Mutating a nanobody against a DUF4279 domain-containing protein

The surface this nanobody covers is mostly loops and strands, with tryptophans, small hydrophobic side chains and exposed backbone set among acidic residues. It belongs to a DUF4279 domain-containing protein from Bacillales. Every structure and binding outcome here is a computational prediction, and none comes from an experiment.

Target sequence: MSLASYIGCNVEIPLTDPDSNDVIVFGPCFSDESMLEIVQDYQFQTNYTYEVSTNWGIELVEWQNVKEKKEAKEKLLTLCKIMESYLEDGDYFELFSCWVGDEDKERVGELNLKINHFNIDELCIPERTLVRIEK

Starting nanobody: QVQLVESGGGSVQAGGSLRLSCAASGVPSSMAAEGWFRQAPGKQREFVAAINLVSGRTYYADSVKGRFTITRDNAKNTMYLQMDSLKPEDTAVYYCNALVLESPWSARNYWGQGTQVTVSS

Numbering is sequential along each chain, with no antibody scheme. At the start, the binder's A33, F47, A50 and Y59 surround target W63, its CDR2 loop meets target D102 and E127, and its CDR3 loop lies across target V108, N112, C124 and P126. Each mutant is made from the incumbent, the best design so far.

Q: Do V54S, R57P, L99H and L101K improve predicted binding to the target?

A: No, they make it far worse, and no reliable pose emerges. Binder R57 had formed salt bridges with target D102 and E127, while the other three residues covered target V108, G109, C124 and P126. Removing that charge and turning the hydrophobic contacts polar could both hurt.

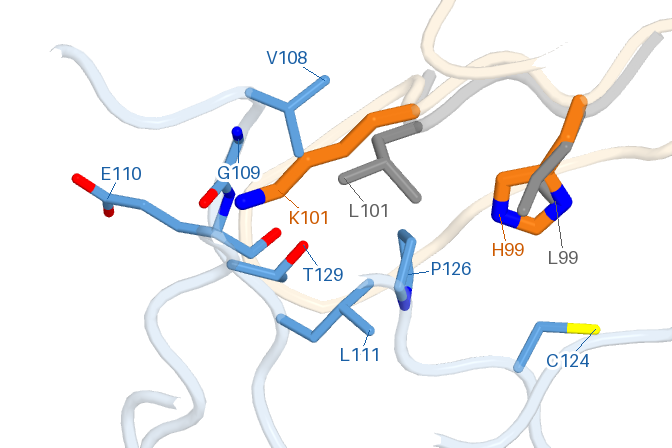
L101K and L99H are overlaid on the starting pose, with old side chains gray, new ones orange, and target residues including V108, C124 and P126 blue. Throughout, dashed lines are the polar contacts of just the one model drawn; the text follows the consensus of the predictions, so the two can differ.

Q: Is predicted binding preserved in the mutant with V54L, E102P and W105Y?

A: No, it's greatly reduced, and the binder cannot be placed with confidence. Its V54 had rested on target V108 and its W105 on target N112, while its E102 had no steady partner. Proline may distort CDR3, but the three effects cannot be separated.

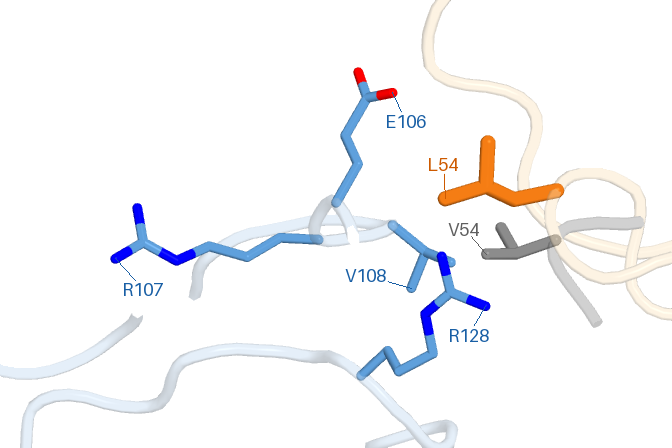
V54L is shown beside target E106, R107, V108 and R128.

Q: Are L101F and W105Y together expected to enhance or reduce affinity?

A: They are expected to enhance it, and this mutant becomes the incumbent. Binder F101 keeps leucine's contacts with target V108, G109 and P126 and also reaches L111 and T129. Binder Y105 lies against target N112 as tryptophan did, though binder A32 eases off target V108. The phenyl ring's wider coverage is a plausible reason, but neither mutation is tested alone.

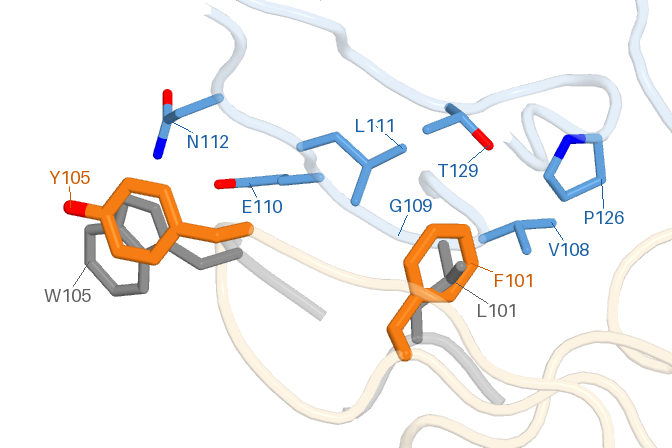
L101F and W105Y are shown with target V108 through N112, P126 and T129.

Q: Do F101N and A107Y strengthen the binder's modelled hold on the target?

A: No, it stays roughly where it was, and the incumbent remains. Binder N101 gives up most of the ring's packing but hydrogen-bonds to the backbone of target E110. Where alanine only grazed the surface, binder Y107 covers target C124 and P126 and hydrogen-bonds to T129. One ring may be making up for the loss of another.

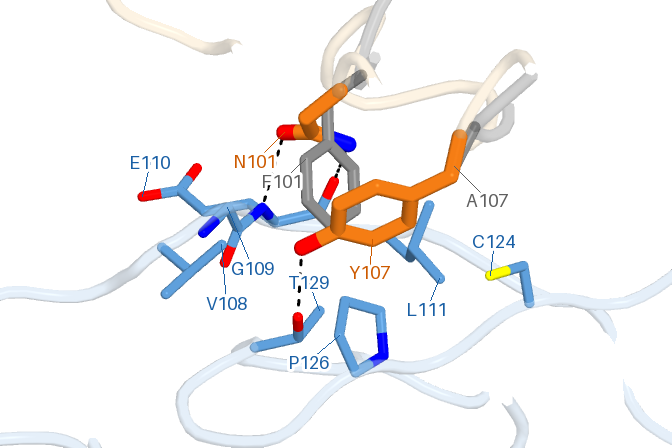
F101N and A107Y appear with target G109, E110, C124, P126 and T129.

Q: Do S55A and L99H improve computed binding?

A: No, they make it much worse, leaving no dependable pose. Alanine cannot make the hydrogen bond from binder S55 to target E127, and histidine puts a polar ring where binder L99 met target C124 and P126. L99H has now appeared in two poor mutants, which makes it a suspect.

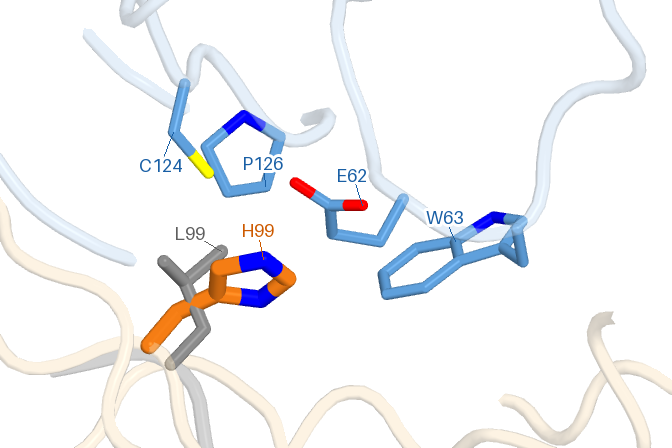
L99H is shown among target E62, W63, C124 and P126.

Q: Is predicted binding preserved with S55T and A107P?

A: No, it's reduced, and the pose becomes uncertain. Binder S55 had hydrogen-bonded to target E127, and binder A107 had brushed target L111 and C124. Threonine's extra methyl might misalign the hydroxyl, or proline might strain CDR3.

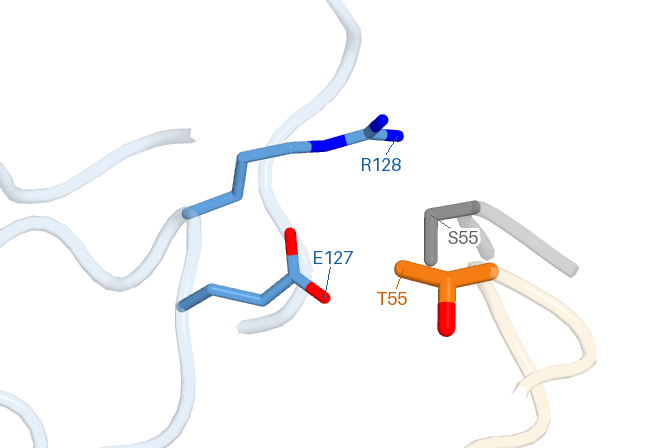
S55T is shown next to target E127 and R128.

Q: Are E34M, N52L and S55A expected to be affinity-enhancing or affinity-reducing?

A: They are expected to be enhancing, and all three are carried forward. Binder L52 settles against target W63 and E127, where asparagine hardly engaged the surface. Binder A55 loses the hydrogen bond to target E127, but binder V54 and R57 gain packing on target E106 and E127 respectively. Binder position 34 has no steady contact before or after. Closer CDR2 packing may outweigh the lost bond, and the tolerance of S55A deepens suspicion of L99H.

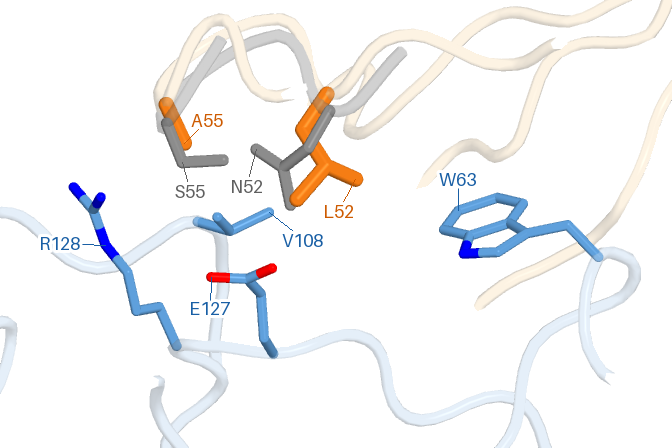
N52L and S55A appear with target W63, V108, E127 and R128.

Q: Do F101Y and A107D strengthen the predicted grip on the target?

A: No, it gets far weaker. Binder Y101 hydrogen-bonds to the backbone of target C124 but loses phenylalanine's packing on V108, L111 and P126. Binder D107 only skims target L111, and binder P104 loses a hydrogen bond to target N112. The hydroxyl may displace the ring, and aspartate may sit poorly beside a hydrophobic patch.

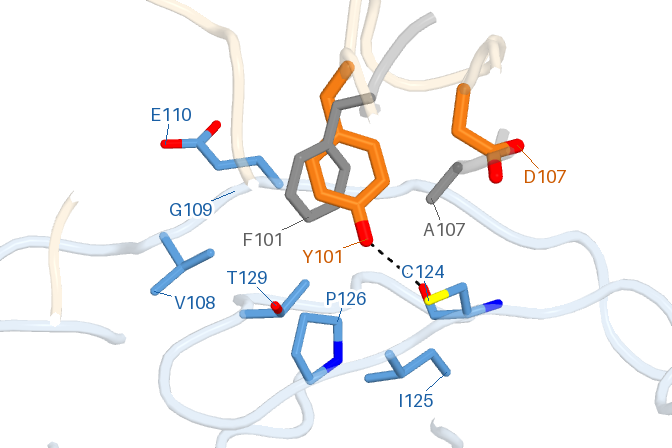
F101Y and A107D are shown with target V108, G109, C124, P126 and T129.

Q: Do L52G, F101Y, S103R and Y105R improve modelled binding?

A: No, they make it far worse, with no trustworthy pose to inspect. Glycine removes the side chain that lay on target W63 and E127, and arginines replace a ring on target N112 and a serine near L111. F101Y again accompanies a large loss, though again in company.

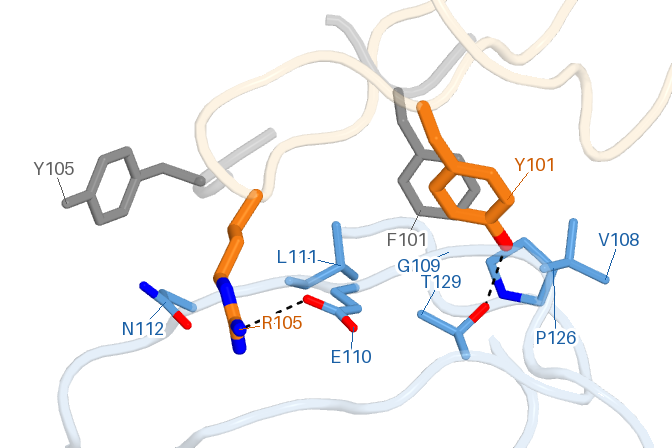
F101Y and Y105R appear beside target V108 through N112, P126 and T129.

Q: Is predicted binding preserved in the mutant with S29G, S30K, S103N and S106T?

A: It's preserved and improved, giving a new incumbent. Binder K30 hydrogen-bonds to the backbone of target R107 and V108, where serine had no steady partner. The other three positions touch the target lightly at most. Lysine's reach may explain the gain, which comes despite binder F101 leaving target L111 and binder P104 losing a hydrogen bond to target N112.

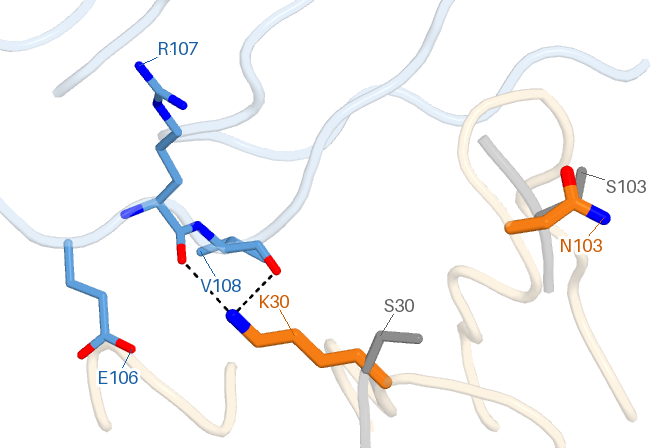
S30K and S103N are shown with target E106, R107 and V108.

Q: Are A32E, A50G, V54E and N109M expected to raise or lower affinity?

A: They are expected to lower it sharply, and no convincing complex forms. Binder A32 and V54 had sat by target V108, with V54 also on target E106, so glutamates there plausibly face both desolvation and repulsion. The other mutations alter contacts with target W63 and E62.

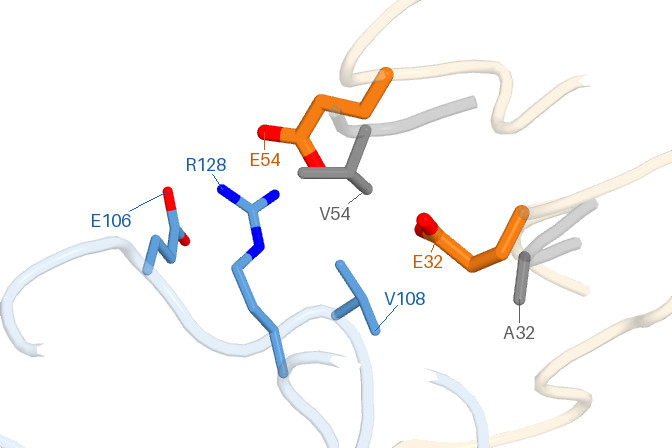
V54E and A32E appear near target E106, V108 and R128.

Q: Do A32V, R57Q, Y59K and P104D strengthen the computed hold on the target?

A: No, it gets much weaker. Several contacts look attractive: binder V32 now presses on target V108, binder K59 keeps target W63 and adds a salt bridge to E127, and binder D104 keeps the backbone pairing with target N112. But binder Q57 loses arginine's salt bridges to target D102 and E127 and its packing on W99, which probably outweighs those gains.

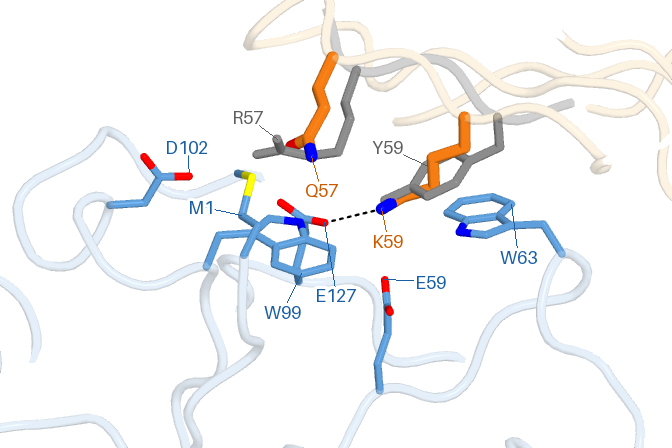
Y59K and R57Q are shown with target W63, W99, D102 and E127.

Q: Do M31L and L52E improve predicted binding?

A: Yes, and both join the incumbent. Binder position 31 has no steady target contact either way. Binder E52 lies against target W63 and E127 as leucine did, but brings its negative charge close to target E59 and E127, which would ordinarily be unfavorable. The contacts do not explain this gain.

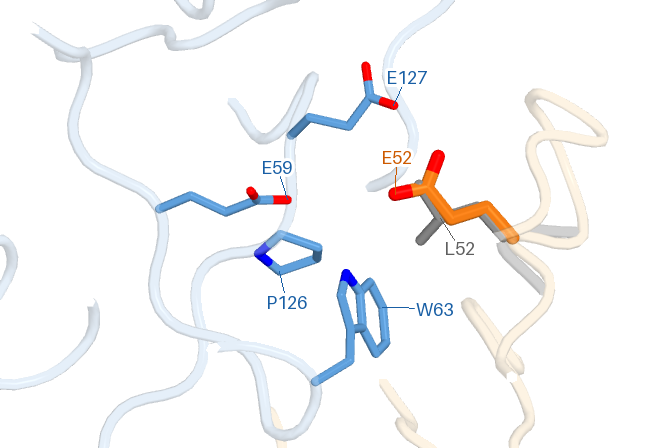
L52E is shown among target E59, W63, P126 and E127.

Q: Is modelled binding preserved with L99F and F101W?

A: No, it's greatly reduced, and the binder finds no settled placement. Its L99 and F101 had shared target P126, with leucine also on target C124 and phenylalanine on V108, G109 and T129. Both replacements are hydrophobic but larger, so crowding is a reasonable guess.

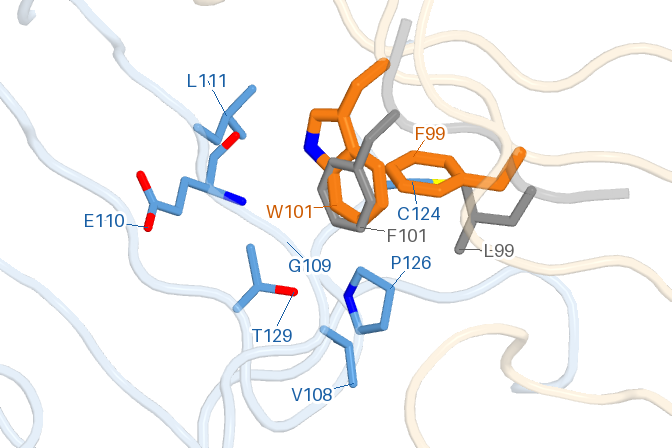
F101W and L99F appear with target V108, G109, C124, P126 and T129.

Q: Are A50S, F101S and T106Y expected to enhance or reduce affinity?

A: They are expected to reduce it greatly, and the pose is unreliable. Serine at binder 101 removes the ring that covered target V108 and P126, a likely cost. Serine at binder 50 adds polarity against target W63, and tyrosine adds bulk where threonine just reached target L111.

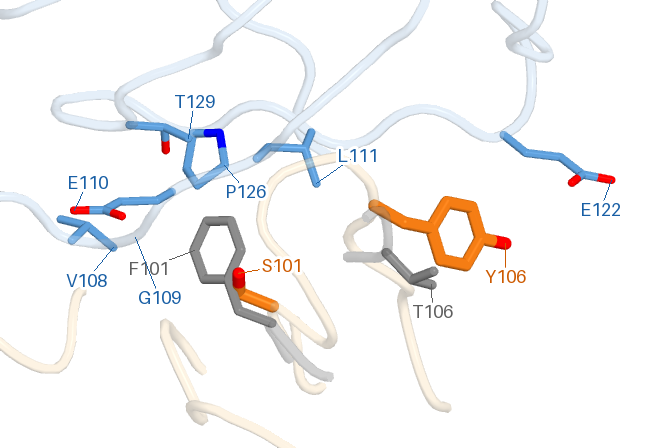
F101S and T106Y are overlaid on the incumbent's pose, near target V108, L111, E122 and P126.

Q: Do V100I and P104R strengthen the binder's predicted hold?

A: No, it stays about the same, and neither is kept. Binder R104 retains the backbone pairing with target N112 and adds a salt bridge to E110, while binder position 100 still has no steady contact. Perhaps the new ion pair only repays the loss of proline's rigidity.

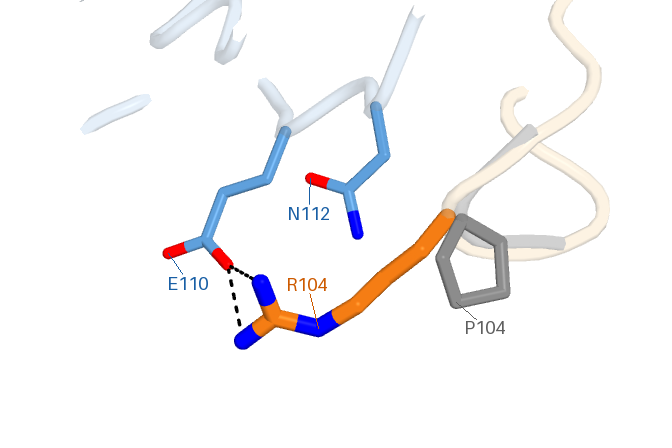
P104R is shown with target E110 and N112.

The best design overall is the incumbent left by M31L and L52E. Relative to the start it carries S29G, S30K, M31L, E34M, N52E, S55A, L101F, S103N, W105Y and S106T. It is predicted to bind far better, with a confidently modelled interface.

Final nanobody: QVQLVESGGGSVQAGGSLRLSCAASGVPGKLAAMGWFRQAPGKQREFVAAIELVAGRTYYADSVKGRFTITRDNAKNTMYLQMDSLKPEDTAVYYCNALVFENPYTARNYWGQGTQVTVSS

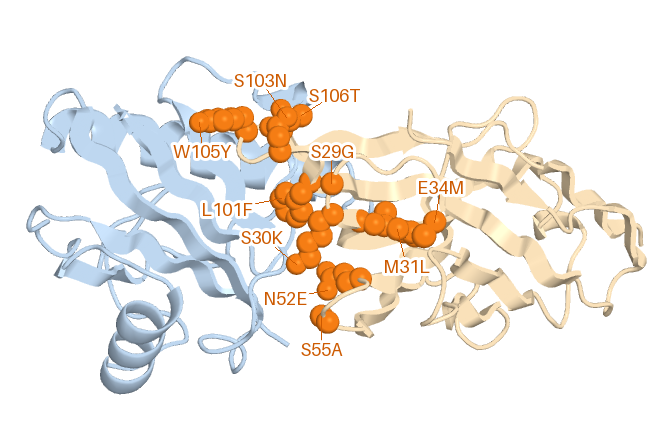
The whole final complex is shown with the target pale blue, the binder pale orange, and side chains that differ from the start as orange spheres.

So what does this target want from a binder? The predictions favor well-fitted hydrophobic cover over target V108, C124 and P126, supplied by binder V54, L99 and F101. Giving up the ring at 101 is tolerated only in the mutant that adds tyrosine at 107. They favor arginine at binder 57, spanning target W99, D102 and E127. The best design also keeps binder A33, F47, A50 and Y59 around target W63, and binder F37, N109 and W111 against target E62.

At the edges, the predictions favor a lysine at binder 30 that reaches the target's backbone, and backbone pairing between binder 104 and target N112, which several side chains allow. Binder 52 accepts leucine or glutamate, both able to lie on target W63.

Since every mutant combines mutations, the warnings are inferences. The predictions argue against replacing binder R57, putting histidine at 99 or tyrosine at 101, enlarging 99 and 101 together, and placing acids at 32, 54 or 107, beside the target's hydrophobic patch.